Researcher: The target is an HTH deoR-type domain-containing protein from Clostridium: MLKERDRKVLSYIENYKSISLNQITNIFFNCSYETARRRMKQLEEMGLVKSIRNNLLNNKVYFIEKISTDHNLLITEFLSIIKSHGGKIEEFKIQPQYMNGKIRPDAKIIFSYNNLVYFNLLEVDLTHYTSNSKMQRYESLYKTGEVQSDNYGAVPRIVIARPTKGIRYNSKNFRVLYTDLYYNNFLDIIV

The starting nanobody, numbered sequentially, is: QVQLVESGGGLVQAGGSLRLSCAASGRTFSIKFMAWFRRAPGKEREFVAAINWSGGRAYYTDSVKGRFTISRDHAKNTVSLQMNSLRPEDTAVYYCAASKWGYFFPLEGSSWGQGTRVTVSA

Predicted structure:
């Protein structure tokens, strides 16, 4: 028997292909690990999902037919980290398009935390480096006002998650924030 | 703290025009940003347009770009929304909002005024 929460989890997997047990716990189960673990095991026993160990997240990942890339799992990790700290996801859109598709961030995330609202465009630099030319396209996007119109007037921050430290881009027009792939500095850097 | 009163709504045929006005009073010195939202029957409020109070830069949702124009008047503490080429889909109650930030995001529990009703007939 499927509950509304189960349908939301399954819908997420259909749209984004896979999600880890820890991410399911934080995003859909209010950080209640044992409840999430038991329910996901039941859904797997019913044949609605499959699971496999993911080395990058060191966690069980659930999917229906097709496993997503580690890149997509790291996008989902941002949502999970926000929820685990008591934040609320206000809006989430994977691969938003701006300037008629000339720039496509990995995700748009608006979240609230401690009664403040944070507007973000996420870049996960797992195997590719966010180039200076892409940052110049963000400068052009800022000048059009299109991204502000999509964000209630706010200028979103560019959040770059990457495996190692490196050269940083600085803008006079928008903030660029750097974090590791797992957002370990969420309290220090992101909020 | 800041009181907002919307006016200028009414009934109009598709293709017509209306001008909405929003007067701010009270602690208006803290206003940095003013916005229009709308709620169609049975739907949630959606962003329509906004203006940065000091610089005058305006922002619009895609469905109204080129048809609606937001403007402000510092002396009267008012913001206006000129709505041209109206469509039945623009039928809604229109709400004004003000913020001390460079944006307005409606968090749960935000208070809204009565709004002004716009009806666009086919």
């Amino acid at each position: 028997m499927l509950k509304e929460r189960d349908r939301k989890v399954l819908s997420y997997i259909e749209n984004y292909k896979s999600i880890s047990l820890n991410q399911i716990t934080n995003i859909f189960f209010n950080c209640s690990y044992e409840t999430a673990r038991r329910r996901m095991k039941q859904l797997e026993e019913m044949g609605l999902v499959k699971s496999i160990r993911n080395n990058l997240l060191n966690n069980k990942v659930y999917f229906i037919e097709k496993i997503s890339t580690d890149h997509n799992l790291l996008i989902t990790e941002f949502l999970s980290i926000i929820k685990s700290h008591g934040g609320k996801i206000e809006e989430f859109k994977i691969q938003p398009q701006y300037m008629n598709g000339k720039i496509r961030p990995d995700a748009k995330i608006i979240f609230s935390y401690n009664n403040l609202v944070y507007f973000n465009l996420l870049e996960v630099d797992l195997t590719h480096y966010t180039s200076n030319s892409k940052m110049q396209r963000y400068e052009s996007l800022y000048k059009t006002g299109e991204v502000q119109s999509d964000n209630y007037g706010a200028v979103p921050r560019i959040v770059i998650a990457r495996p190692t430290k490196g050269i940083r881009y600085n803008s006079k027009n928008f903030r660029v924030l750097y974090t590791d792939l797992y957002y370990n500095n969420f309290l220090d850097i992101i909020v | 703290q800041v009181q907002l009163v919307e006016s200028g709504g009414g009934l109009v045929q598709a293709g017509g025009s209306l001008r909405l006005s929003c007067a701010a009073s009270g602690r208006t010195f803290s206003i940095k940003f003013m916005a229009w939202f709308r709620r169609a029957p049975g739907k949630e409020r959606e962003f329509v347009a906004a203006i940065n109070w000091s610089g005058g830069r305006a922002y619009y949702t895609d469905s109204v770009k080129g048809r609606f124009t937001i403007s402000r008047d510092h002396a009267k503490n008012t913001v206006s929304l000129q709505m041209n080429s109206l469509r039945p889909e623009d039928t809604a109650v229109y709400y004004c909002a003000a913020s001390k930030w460079g944006y307005f995001f409606p968090l749960e529990g935000s208070s809204w005024g009565q709004g002004t009703r716009v009806t666009v007939s086919a």

Modeller: Every structure and effect on binding here is a computed estimate, not a measurement.

Researcher: Tell me whether F33R with F104V leaves the nanobody binding better or worse.

Modeller: Far worse, by prediction. Binder Phe33 in CDR1 rests on target Gly153, and Phe104 in CDR3 shares a backbone hydrogen bond with target Tyr152. The variant has no reliable pose, and neither mutation can be blamed alone. The start remains the running best.

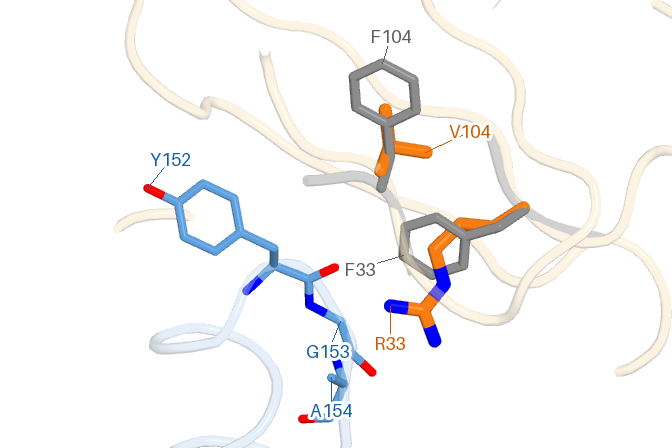
F33R and F104V overlaid on the earlier pose near target Tyr152, Gly153 and Ala154, with old side chains gray, new ones orange and target residues blue. These views use one predicted model apiece and draw its polar contacts as dashes; the text goes by what most predictions agree on, which may be fewer bonds.

Researcher: What would you expect F104A with E108S to do to binding?

Modeller: Probably strengthen it greatly, so both carry forward. Binder Ala104 lies against target Tyr118, replacing the bond to target Tyr152. Binder position 108 trades a salt bridge with target Lys88 for hydrogen bonds to target Asn115.

The pose shifts too: binder Gly102 gains a backbone bond to target Val155, binder Tyr103 moves its packing from target Phe119 and Ala154 to Tyr118, and binder Phe37 leaves target Tyr152. The smaller side chains may let CDR3 settle along the target's strand, though their contributions can't be separated.

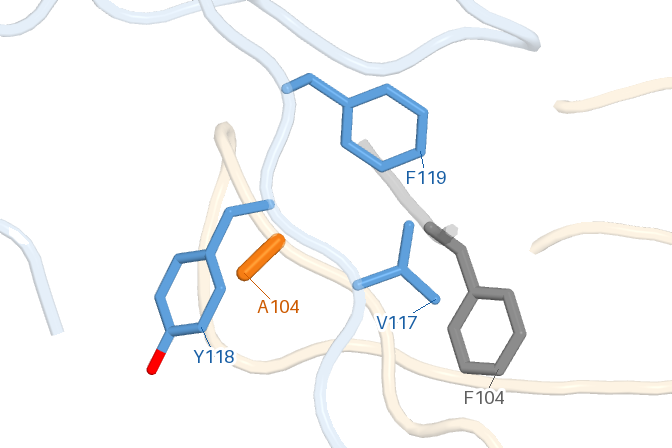
F104A near target Val117, Tyr118 and Phe119, with the old binder overlaid on the new pose.

Researcher: Is binding lost with A50F?

Modeller: Yes, predicted binding declines sharply. Binder Ala50 in CDR2 only grazes target Tyr152 and Gly153. Phenylalanine presses against that tyrosine and binder Pro106 gains contact with target Leu116, but binder Arg57 loses its hydrogen bond to target Lys143. The added bulk may displace CDR2.

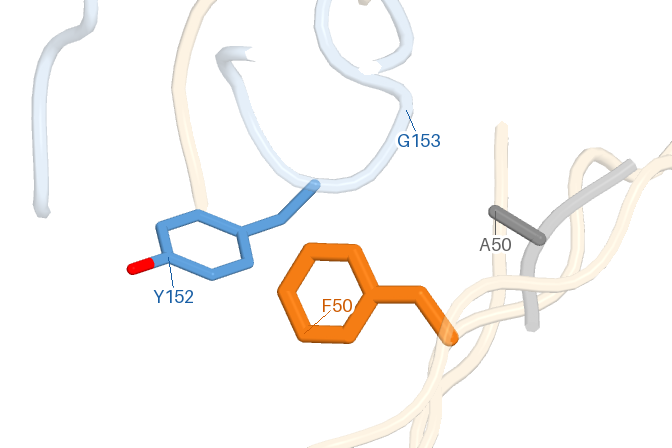
A50F beside target Tyr152 and Gly153.

Researcher: How does Y59P with F105N stack up against the running best?

Modeller: Far behind in predicted binding. Binder Tyr59 contacts target Gly145, Gln148 and Gly153, while binder Phe105 pairs its backbone with target Val117. Both rings are removed and proline may distort CDR2, but there is no trustworthy pose to confirm a cause.

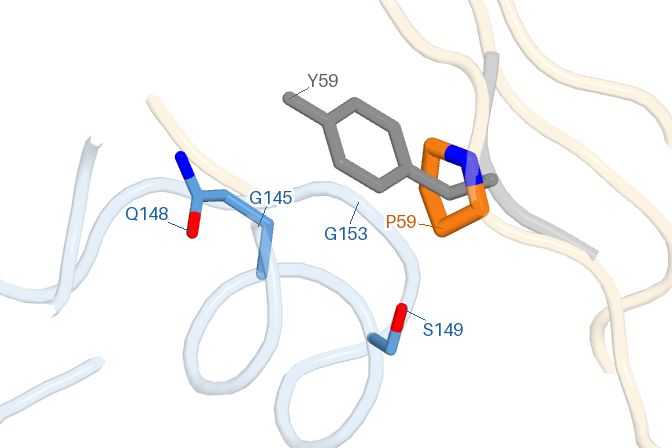
Y59P overlaid on the earlier pose near target Gly145, Gln148 and Gly153.

Researcher: Is the A104P variant predicted to be the better binder?

Modeller: No, predicted much worse. Binder Ala104 sits against target Tyr118, whereas the proline variant cannot be placed reliably. Proline lacks an amide hydrogen and restricts the backbone, which probably suits strand pairing poorly.

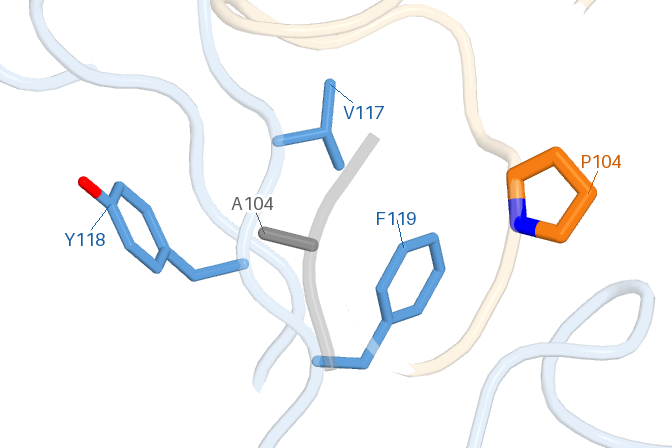
A104P overlaid on the earlier pose near target Val117, Tyr118 and Phe119.

Researcher: Does W101L with A104Y leave binding better or worse?

Modeller: Much worse, as modelled. Binder Trp101 and Ala104 contact target Leu116 and Tyr118 respectively, and no dependable pose survives their replacement. Tyrosine may crowd the strand, or leucine may cover less of it than tryptophan.

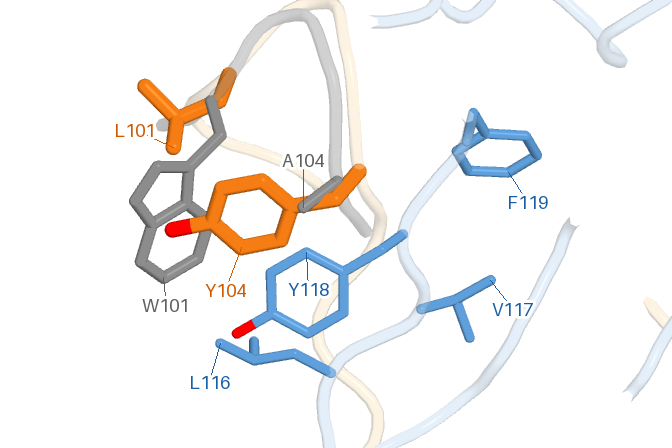
A104Y and W101L beside target Leu116 through Phe119.

Researcher: What should G102L do to binding, if anything?

Modeller: Probably strengthen it a great deal, making this the running best. Binder Leu102 keeps glycine's backbone bond to target Val155 and adds side-chain packing against the same residue. That likely buries nonpolar surface, and replacing glycine may also steady the loop.

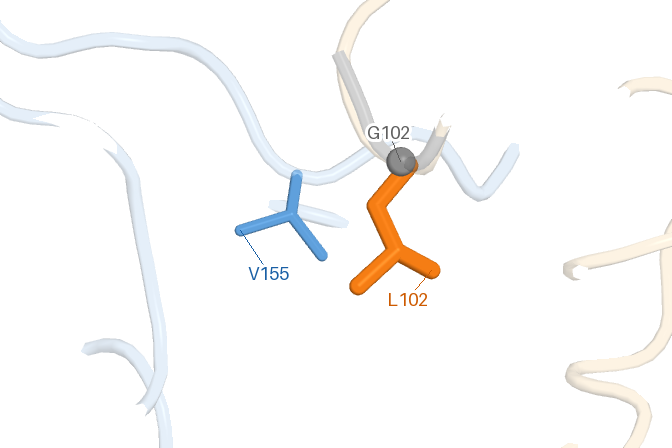
G102L beside target Val155.

Researcher: Is binding lost with Y103P and L107Q?

Modeller: Yes, it is predicted to fall steeply. Binder Tyr103 touches target Tyr118, Arg157 and Arg175 and pairs its backbone with target Phe119. Binder Leu107 pairs with target Asn115 and packs against it and target Val117. The variant's placement is uncertain, but proline could break the pairing, and glutamine is a polar partner for valine.

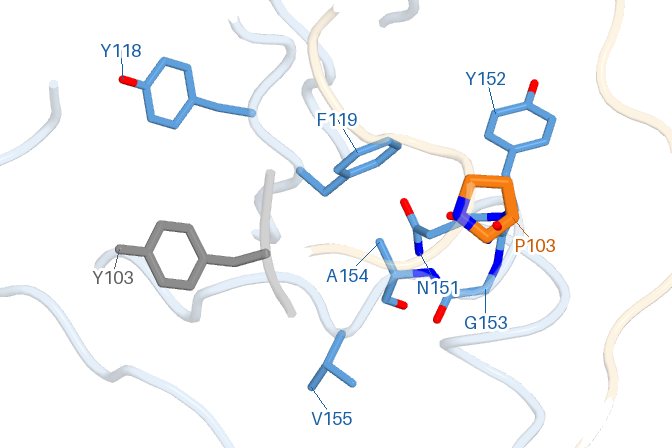
Y103P overlaid on the earlier pose near target Tyr118, Phe119 and Val155.

Researcher: How does R57D with Y103I compare with the running best?

Modeller: Far behind on computed binding, with no credible pose. Binder Arg57 donates hydrogen bonds to the backbone of target Lys143 and Thr144, which aspartate's side chain cannot do. Isoleucine removes the binder ring lying against target Arg157 and Arg175. Either loss could matter.

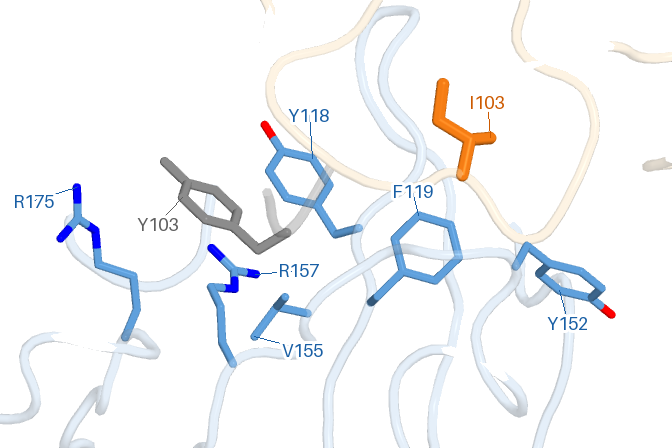
Y103I overlaid on the earlier pose near target Phe119, Arg157 and Arg175.

Researcher: Is the A104V variant predicted to bind better?

Modeller: No, far worse. Binder Val104 keeps alanine's contact with target Tyr118 and also reaches target Leu116, while binder Tyr103 loses its own contact with Tyr118. I infer that the space is tight enough for even a small branched side chain to disturb its neighbour.

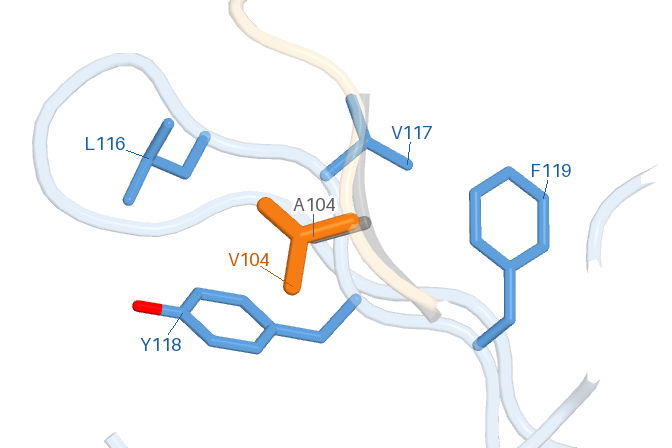
A104V beside target Leu116 through Phe119.

Researcher: Tell me whether F33N with A104L binds better or worse.

Modeller: Predicted much worse. Binder Phe33 now rests on target Ala154, and binder Ala104 on target Tyr118; the variant finds no convincing placement. Asparagine may be too polar for the first site, or leucine too large for the second.

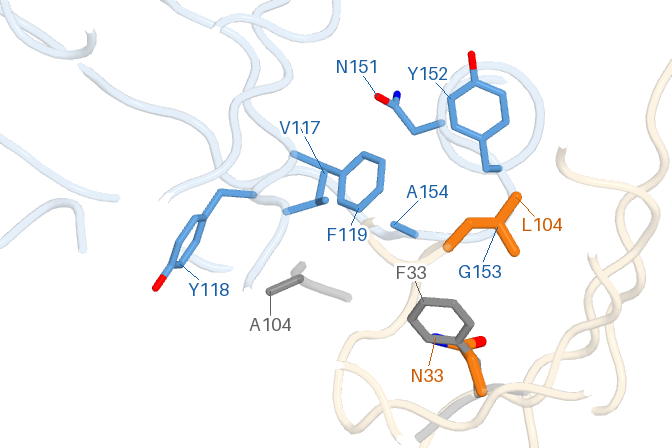
A104L and F33N overlaid on the earlier pose near target Tyr118, Gly153 and Ala154.

Researcher: What would you expect from F105A with L107S?

Modeller: Probably far weaker binding. Binder Ala105 and Ser107 keep the backbone bonds to target Val117 and Asn115, and the serine adds another hydrogen bond to that asparagine. However, leucine's packing against target Val117 disappears, and binder Ser108 loses its bonds to target Asn115. Backbone pairing seems to need support from larger nonpolar side chains.

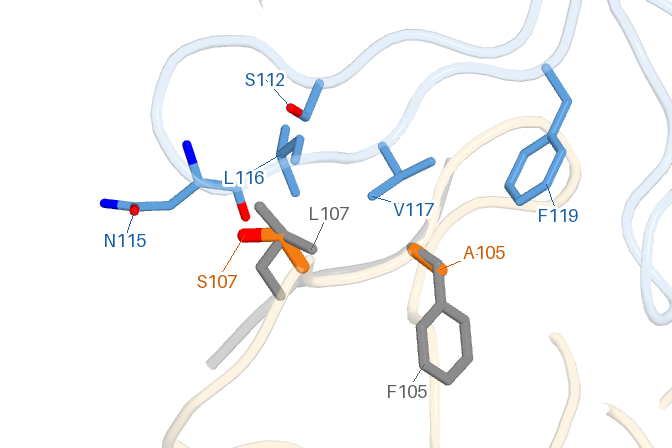
L107S and F105A beside target Asn115, Val117 and Phe119.

Researcher: Does binding drop with Y103P and S108D?

Modeller: Yes, heavily in the prediction, and the pose becomes uncertain. Proline again removes the binder ring and the amide hydrogen available for pairing with target Phe119. Aspartate puts a charge where binder Ser108 bonds to target Asn115, though its separate effect is unknown.

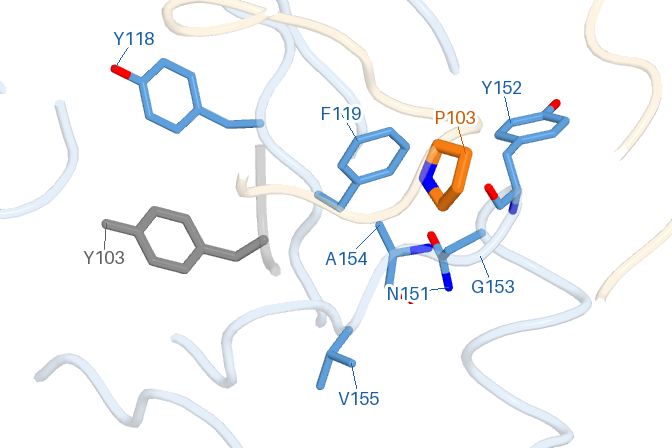
Y103P overlaid on the earlier pose near target Tyr118, Phe119 and Tyr152.

Researcher: Where does A104L with F105W stand against the running best?

Modeller: Far behind on expected binding. Both mutations add bulk where binder Ala104 meets target Tyr118 and binder Phe105 pairs with target Val117. Crowding is plausible, but no reliable pose shows it.

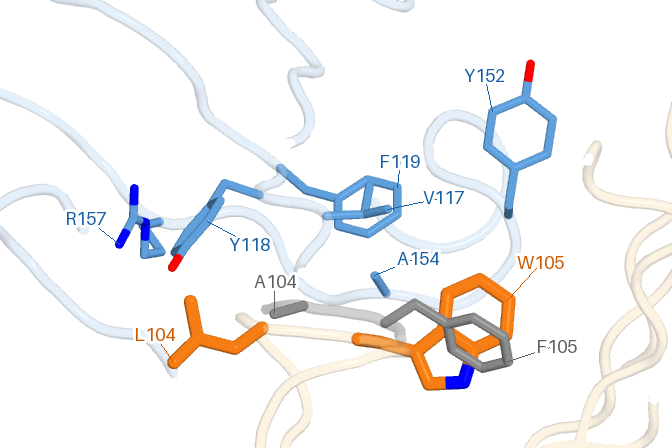
F105W and A104L beside target Val117, Tyr118 and Phe119.

Researcher: Is W101D with F105R predicted to be the better binder?

Modeller: No, predicted much worse, with no dependable placement. Charges replace the binder's aromatic residues next to target Leu116 and Val117. Burying either charge against such nonpolar neighbours is probably costly.

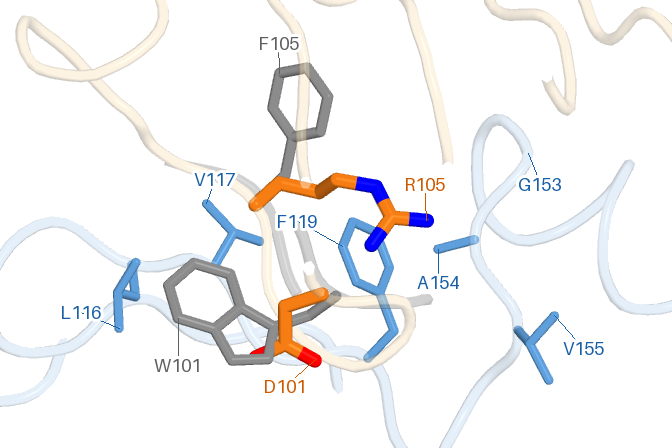
F105R and W101D beside target Leu116, Val117 and Phe119.

Researcher: Does F33L with Y103W leave binding better or worse?

Modeller: Better, by prediction, and both are kept. Binder Leu33 touches target Gly153 as well as Ala154. Binder Trp103 gives up tyrosine's contact with target Tyr118 but retains the backbone bond to target Phe119 and the packing against target Arg157 and Arg175. A broader ring may suit those arginines, or leucine may fit the target loop more closely. It also suggests that losing the Tyr118 contact doesn't fully explain A104V.

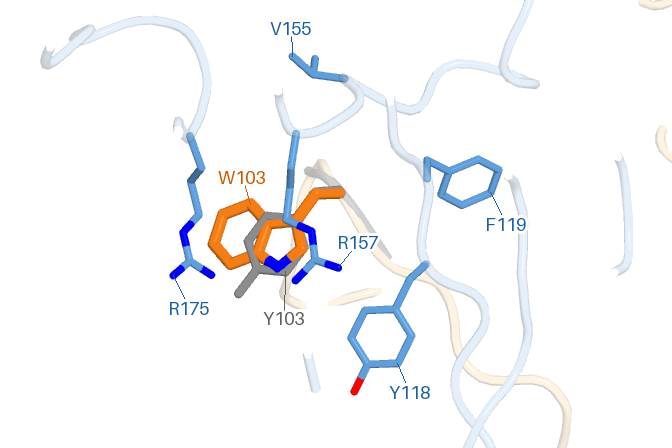
Y103W beside target Phe119, Arg157 and Arg175.

Researcher: Which design is best overall?

Modeller: The one carrying F33L, G102L, Y103W, F104A and E108S, which has a confidently modelled interface and is predicted to bind far better than the start: QVQLVESGGGLVQAGGSLRLSCAASGRTFSIKLMAWFRRAPGKEREFVAAINWSGGRAYYTDSVKGRFTISRDHAKNTVSLQMNSLRPEDTAVYYCAASKWLWAFPLSGSSWGQGTRVTVSA

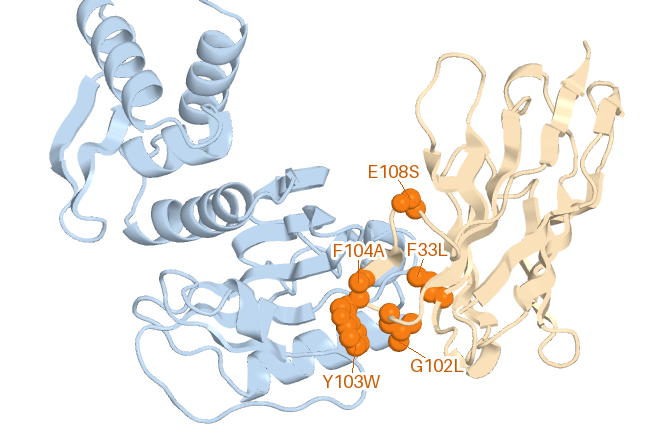
The final complex, with the target pale blue, the binder pale orange and side chains differing from the start as orange spheres.

Researcher: What does this target want from a binder?

Modeller: The predictions favor a CDR3 whose backbone at 102, 103, 105 and 107 pairs with target Val155, Phe119, Val117 and Asn115 respectively. On the binder, single mutations support leucine at 102 and small alanines at 104 and 50. Paired mutations suggest, less firmly, aromatics at 101, 103 and 105, nonpolar residues at 33 and 107, serine at 108, and Arg57 and Tyr59 against the target's helical region.

They disfavor proline in the pairing segment, extra bulk at binder positions 50 and 104, and polar or charged replacements for the nonpolar contacts.